Student: The target is a bacterial DUF2442 domain-containing protein: MTISERLTDERVSDVRCTDDTLTVDLMDGRTISVPLAWFPRLATGTPAQRANWQPCAGGLGIHWPDLDEDLSTAGLLAGNPVPRAA

The starting nanobody is: QVQLVESGGALVQPGGSLRLSCAASGFTSGIRVMRWYRQAPGKEREWVAAISIRRGITTYEDSVKGRFTISRDDARNTVYLQMNSLKPEDTAVYYCAATRFVPSDNGYVSDVKVHWGQGTQVTVSS

A model of the two together, with the target as the first chain:
């Protein structure tokens, strides 16, 4: 087991959407909050459709069956756009 | 300040059961995930199980799946580890860990802070 002391865990623990923000919580306690507009299929869905998500790929993916959208937690972490400065 | 207090560690025979508890007190706002780790003599500390606070999603290390169950008492900020079918290789100090959300100015991804308990000894021996 080469990961025994590592505290990171990118599996999804929760997903929330507002009209303008997608928020994803990870099993390591991190929260990703990005503009919903980055994901047009989510942005054009109803609140109920966006709330209807399920984990996939062992928790490393998020699937919205009503909107035919899949996102990966690795992709969300890597897709951070650019300035990390406040 | 968050404090984590583990309890329930004991000496048991192979095949026996134990329930560990981890009580979180103090400033618990922002804790998103509770976890159990263990450290056997001469080995690195390893992850055992996790539960997300809001959704109750649980994950387990492969070697304990089907034998260990992590659960939470929402009313009391207490997390449990039910350990069944215990084996000598489960002998370890068991640590509770709480992972707190920390706002970050590093883009769209938060930081975290991990709080550790003091550990409780579990010994499985005939």
């Amino acid at each position: 087991m080469t990961i025994s002391e590592r505290l990171t865990d990118e599996r999804v623990s929760d997903v929330r959407c507002t009209d303008d923000t997608l928020t994803v919580d990870l099993m390591d306690g991190r929260t990703i909050s990005v503009p919903l507009a980055w994901f047009p299929r989510l942005a054009t869905g109803t609140p109920a459709q966006r709330a209807n998500w399920q984990p996939c790929a062992g928790g490393l993916g998020i699937h919205w069956p009503d909107l035919d959208e899949d996102l990966s937690t690795a992709g969300l972490l890597a897709g951070n756009p650019v300035p990390r400065a406040a | 300040q968050v404090q984590l207090v583990e309890s329930g560690g004991a000496l048991v025979q192979p095949g026996g059961s134990l329930r560990l508890s981890c009580a979180a007190s103090g400033f618990t706002s922002g804790i998103r995930v509770m976890r159990w780790y263990r450290q056997a003599p001469g080995k690195e500390r390893e992850w055992v199980a996790a539960i997300s606070i809001r959704r109750g999603i649980t994950t387990y290390e492969d070697s304990v799946k089907g034998r260990f169950t992590i659960s939470r008492d929402d009313a009391r900020n207490t997390v449990y580890l039910q350990m069944n079918s215990l084996k000598p290789e489960d002998t370890a100090v068991y640590y509770c860990a709480a992972t707190r959300f920390v706002p970050s100015d590093n883009g769209y991804v938060s930081d975290v802070k991990v709080h550790w308990g003091q550990g409780t000894q579990v010994t499985v021996s005939s």

Tutor: All structures and binding outcomes here are computed predictions, not measurements.

Student: Does Y108F in the binder cost us any binding?

Tutor: Yes, predicted binding falls sharply. In CDR3, Y108 pairs backbones with target S33 and rests against V34, W38, N80 and P81. With phenylalanine, no reliable pose emerges. The hydroxyl apparently matters, though these contacts don't show why.

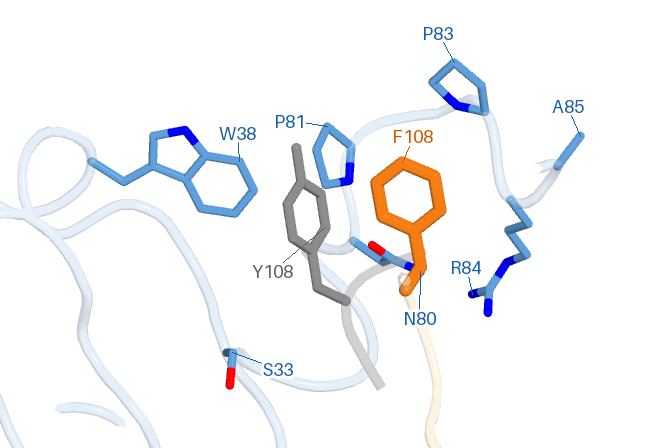
Y108F laid onto the earlier pose, with the old side chain gray, the new one orange and target residues, including S33, W38 and N80, blue. Each close-up shows one of several predicted models, with close polar atoms joined by dashes; the discussion ignores those that don't recur across predictions.

Student: Suppose F101P were present. Would the binder be poorer?

Tutor: No, it is predicted to be far better, and becomes the template for further substitutions. In CDR3, F101 leans on target T31, whereas proline only grazes G29 and T31. Contacts don't explain the gain; proline may stiffen the loop in a useful shape.

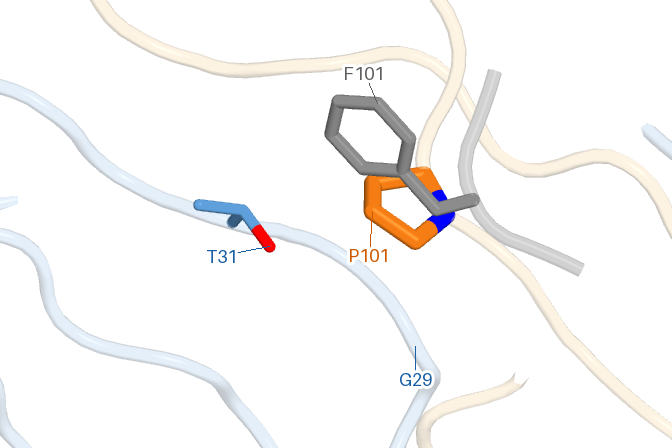
F101P beside target G29 and T31.

Student: Is S52G+R55Y a stronger binder than the template?

Tutor: No, it is modelled as equivalent, so the template stays. In CDR2, glycine loses most of serine's contact with target S13 and M27. Tyrosine keeps arginine's packing against target D14 and W53 without the D14 salt bridge, suggesting that bridge is dispensable.

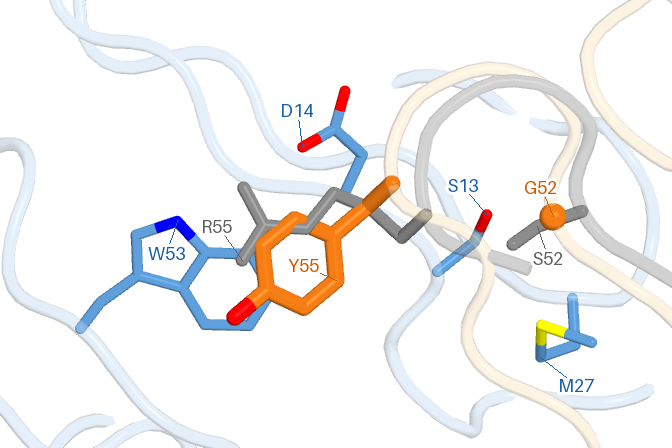
S52G+R55Y near target S13, D14, M27 and W53.

Student: What does R32T+T99L do to affinity?

Tutor: It raises predicted affinity, giving a new template. In CDR1, threonine gives up a salt bridge to target D25 and a hydrogen bond to T31, but removes a positive charge near target R16. In CDR3, leucine packs against target D28 and G29, which threonine hardly reaches. Less repulsion or fuller packing could be responsible.

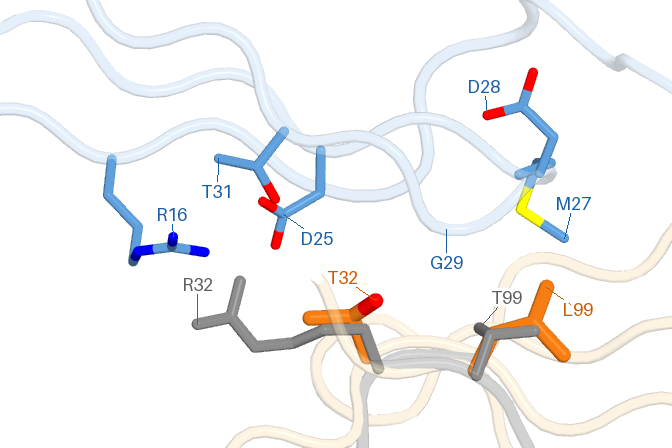
R32T+T99L with target R16, D25, D28 and G29.

Student: Would I51D+R54L+R100Y bind any differently from the template?

Tutor: Yes, far more weakly in the prediction, with no dependable pose. Binder I51 and R100 scarcely meet the target, while R54 in CDR2 forms a salt bridge with target D14. Losing that bridge could hurt, as could a charge at the normally buried position 51.

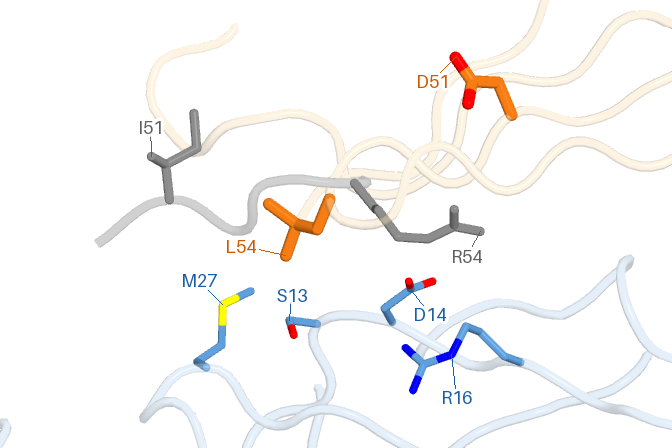
I51D and R54L near target D14, R16 and M27.

Student: Does V33L+T59Y+S110E cost us binding?

Tutor: Yes, the computed loss is large. Binder L33 adds contact with target D28, and Y59 hydrogen-bonds to the target's V12 backbone. In CDR3, however, E110 keeps only the backbone pairing with target T31, losing serine's additional hydrogen bond and packing. Binder R35 also lets go of target L7 and D28. These losses may outweigh the additions.

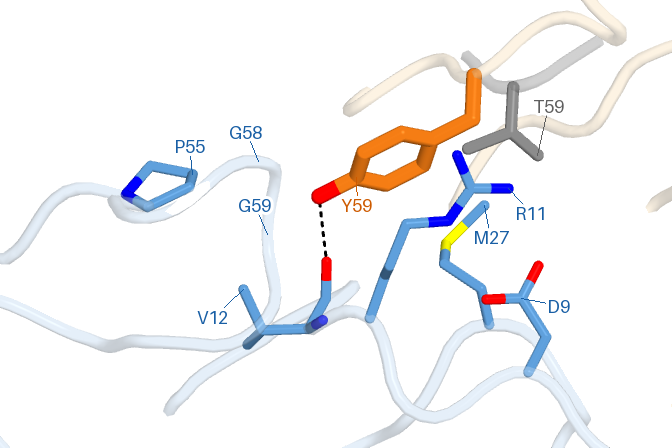
T59Y beside target R11, V12 and M27.

Student: Suppose R35L were present. Would binding suffer?

Tutor: Yes, it is expected to be far poorer. In CDR1, R35 hydrogen-bonds to the backbones of target L7 and M27 and lies against D28. Leucine's side chain cannot make those bonds, and it meets target A57 in a shifted pose. Arginine seems to anchor the binder.

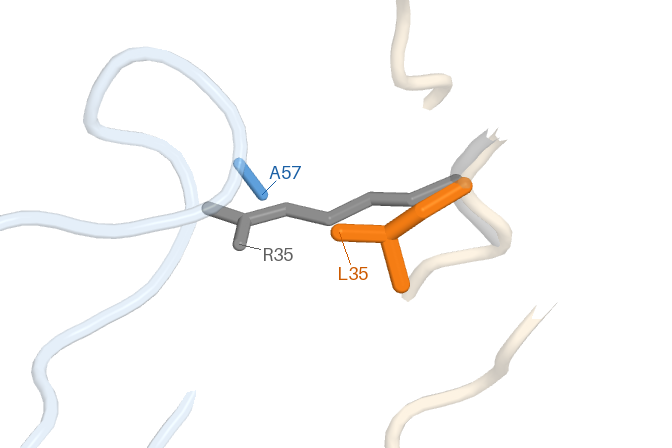
R35L near target A57, with the old binder laid onto the new pose.

Student: Is V114I stronger than the template?

Tutor: No, predicted binding is equivalent, and valine stays. This CDR3 residue goes from brushing target M1 to packing against R6, a contact that appears to add little.

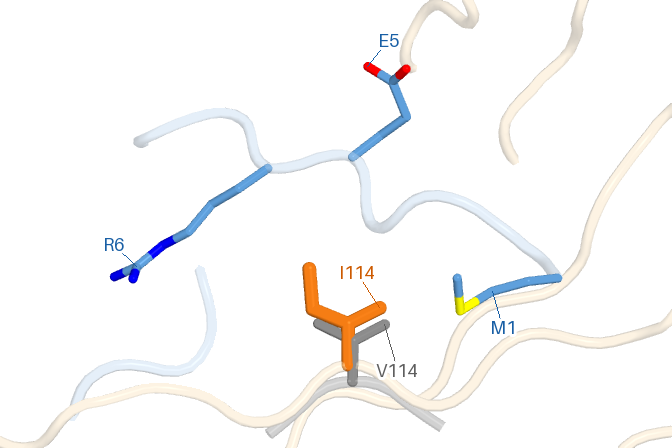
V114I with target M1, E5 and R6.

Student: What does V33W+R35H do to affinity?

Tutor: It reduces modelled affinity. In CDR1, tryptophan retains contact with target M27 and adds a hydrogen bond to the L26 backbone. Histidine makes no lasting contact, however, and the pose moves, again suggesting that binder R35 is hard to replace.

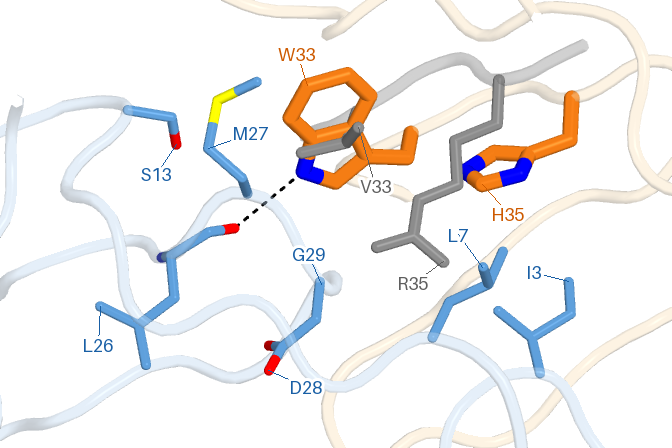
V33W+R35H near target L7, L26, M27 and D28.

Student: Would T32Q change how well the binder holds on?

Tutor: No, predicted binding is essentially unchanged, so threonine stays. Threonine skims target D25 and G29, while the longer glutamine packs against D25 and hydrogen-bonds to T31 and the G29 backbone. Binder S52 and P101 each lose some packing, perhaps offsetting this.

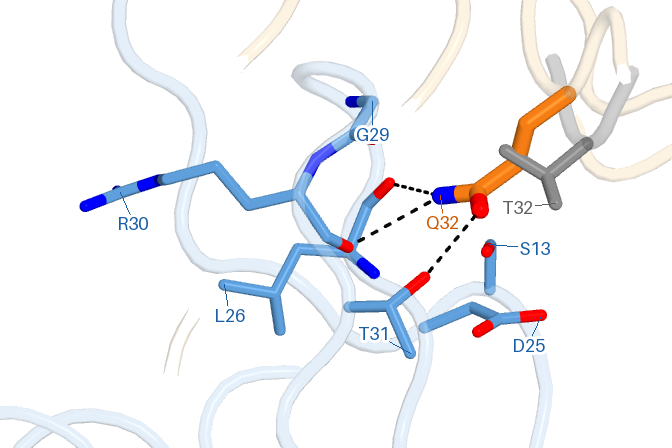
T32Q beside target D25, G29 and T31.

Student: Does S52H+R55V+I57W cost us anything?

Tutor: Yes, predicted binding drops. Binder H52 gains a hydrogen bond to target D25, and W57 reaches target V12 and P55, but both positions lose target M27. Binder V55 also loses target W53. CDR2 may be trading away more useful packing than it gains.

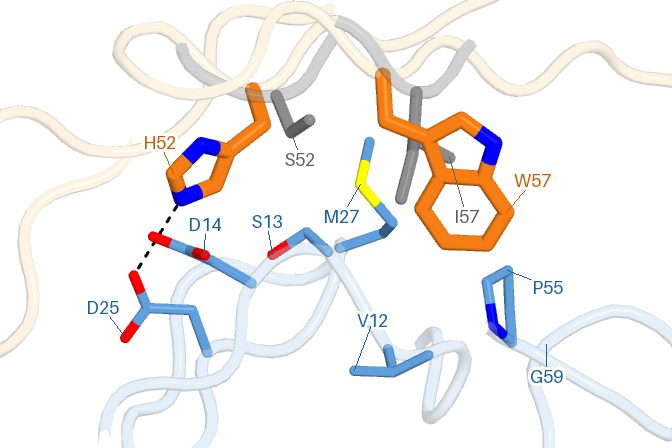
S52H and I57W among target S13, D25, M27 and P55.

Student: Suppose we had R55G+I57F+S110T. Would the binder be poorer?

Tutor: No, it is modelled as about equally good, and the template stands. Glycine gives up target D14 and W53, while phenylalanine exchanges target M27 for W53 and P55, possibly compensating. Threonine preserves serine's contacts with target T31, as suits another small hydroxyl side chain.

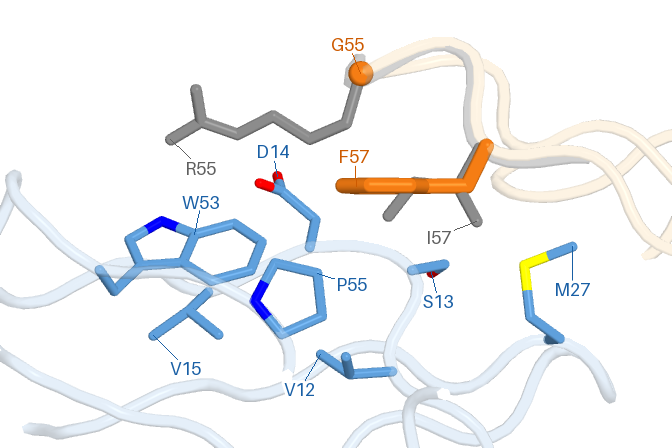
R55G and I57F near target D14, M27, W53 and P55.

Student: Is G30S+S110N stronger than the template?

Tutor: No, it is predicted to be weaker. Binder position 30 has no stable target contact either way. N110, like glutamate earlier, retains only the backbone pairing with target T31, and binder P101 loses its T31 contact too. That points toward position 110, although this round doesn't isolate it.

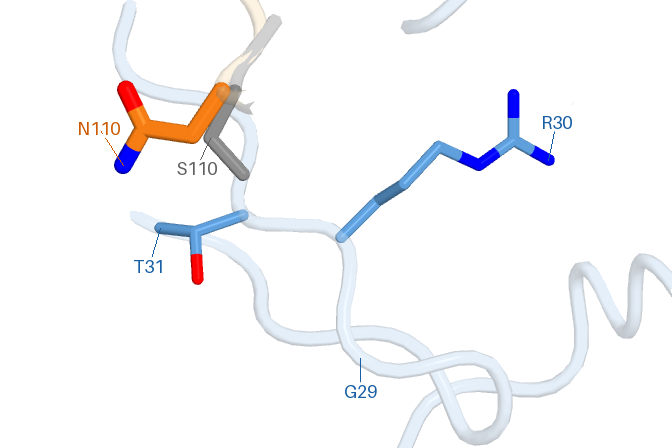
S110N beside target G29, R30 and T31.

Student: What does V33H+T59H do to affinity?

Tutor: It leaves computed affinity about level, so neither is kept. Both histidines maintain contact with target M27. H33 adds hydrogen bonds to target S13 and the L26 backbone, and H59 to target R11. Lost packing at binder R35, W47 and S52 may cancel the benefit.

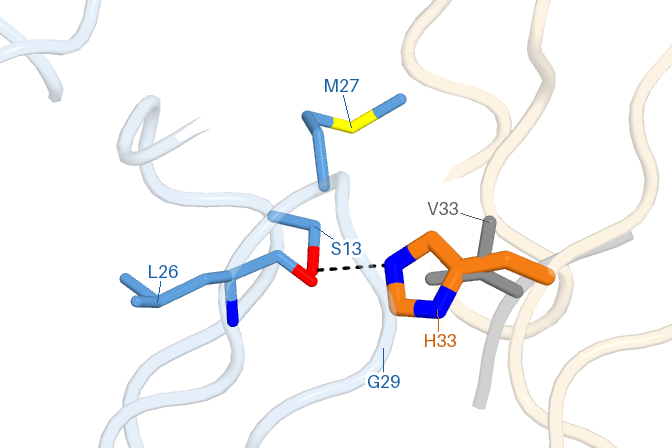
V33H with target S13, L26 and M27.

Student: Would R55Y+T59S+V109M bind any differently?

Tutor: Yes, more weakly, by prediction. Binder M109 touches target R30 and L77 just as valine does. Y55 loses target D14, and S59 barely reaches target R11 and M27, where threonine packs. Since R55Y is tolerated in an earlier combination, threonine's missing methyl is a plausible cause, though methionine may contribute.

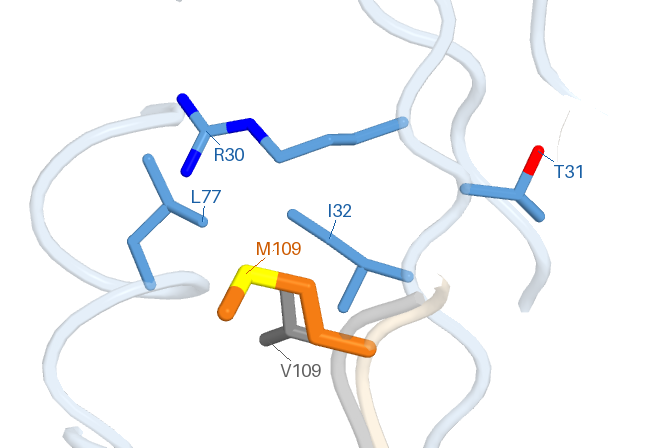
V109M near target R30 and L77.

Student: Does R55S+I57F+G107P cost us binding?

Tutor: No, it gains predicted binding and becomes the template. Binder S55 trades packing against target D14 and W53 for a hydrogen bond to the S13 backbone, and binder S52 gains a bond to S13 too. F57 leaves target M27 and covers S13, W53 and P55. P107, like glycine, only grazes target S33 but may steady CDR3. I57F also appears in a neutral round, so the gain probably involves its companions.

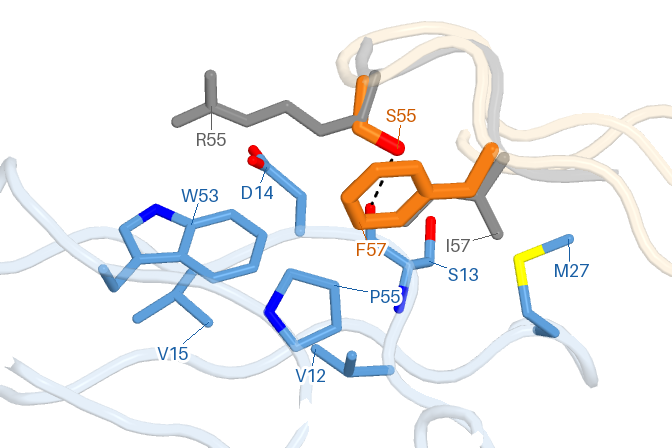
R55S and I57F among target S13, D14, W53 and P55.

Student: Suppose R35L+T59Y+S110E were present. Would the binder be poorer?

Tutor: Yes, far poorer in the prediction, with a different pose. Binder L35 loses the bonds to target L7 and M27, and E110 leaves target T31 altogether. Y59 finds new contacts at target D9, E10 and L60, apparently too little to replace those anchors.

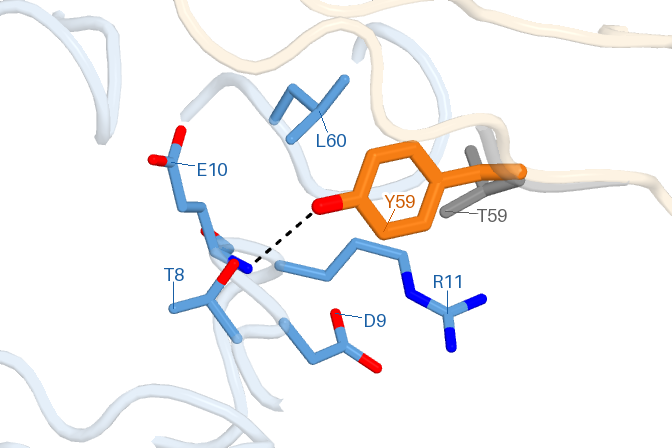
T59Y near target D9, E10, R11 and L60, with the old binder laid onto the new pose.

Student: Is T32N+V33S stronger than the template?

Tutor: No, it is expected to be far weaker. Binder N32 gains hydrogen bonds to target G29 and T31, but S33 loses valine's packing against target M27. Bonds from binder R35 to target L7 and binder S52 to target S13 also vanish. Glutamine at 32 makes similar bonds harmlessly, so the small, polar serine is the likelier cause.

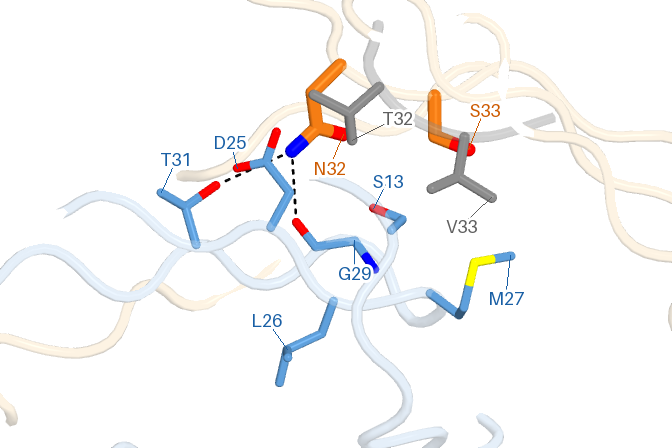
T32N+V33S near target M27, G29 and T31.

Student: Which design comes out best overall?

Tutor: The one carrying R32T+R55S+I57F+T99L+F101P+G107P, predicted to bind far better than the start: QVQLVESGGALVQPGGSLRLSCAASGFTSGITVMRWYRQAPGKEREWVAAISIRSGFTTYEDSVKGRFTISRDDARNTVYLQMNSLKPEDTAVYYCAALRPVPSDNPYVSDVKVHWGQGTQVTVSS

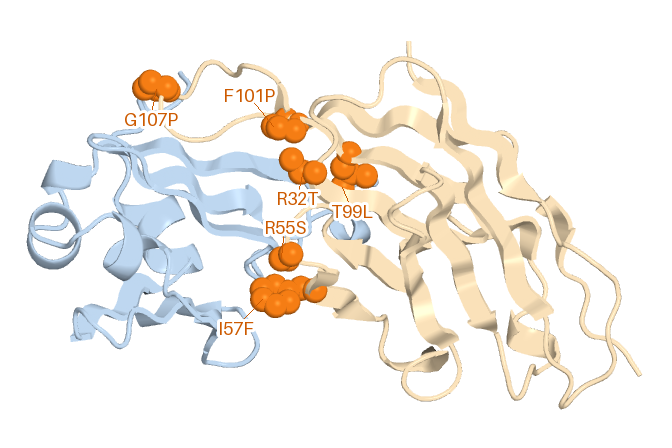
The final complex, with the target pale blue, the binder pale orange and side chains that differ from the start as orange spheres.

Student: What does this target want from a binder?

Tutor: In CDR3, the predictions favor backbone pairing with target S33 and T31, through tyrosine at 108 and a small hydroxyl side chain at 110. Proline is favored at 101. L99 against target D28 and G29, an uncharged residue at 32, and P107 have support only in combinations.

In CDR1, they favor R35 bonding to the target backbone and a residue at 33 large enough to cover target M27. In CDR2, the favored arrangement has serines at 52 and 55 bonding to target S13, F57 against target W53 and P55, R54 paired with target D14, and T59 against target R11 and M27.

They disfavor replacing binder R35 or removing the Y108 hydroxyl, along with combinations that put serine at 33 or 59, aspartate at 51, or glutamate or asparagine at 110. Extra hydrogen bonds bring little predicted benefit when existing contacts are lost in exchange.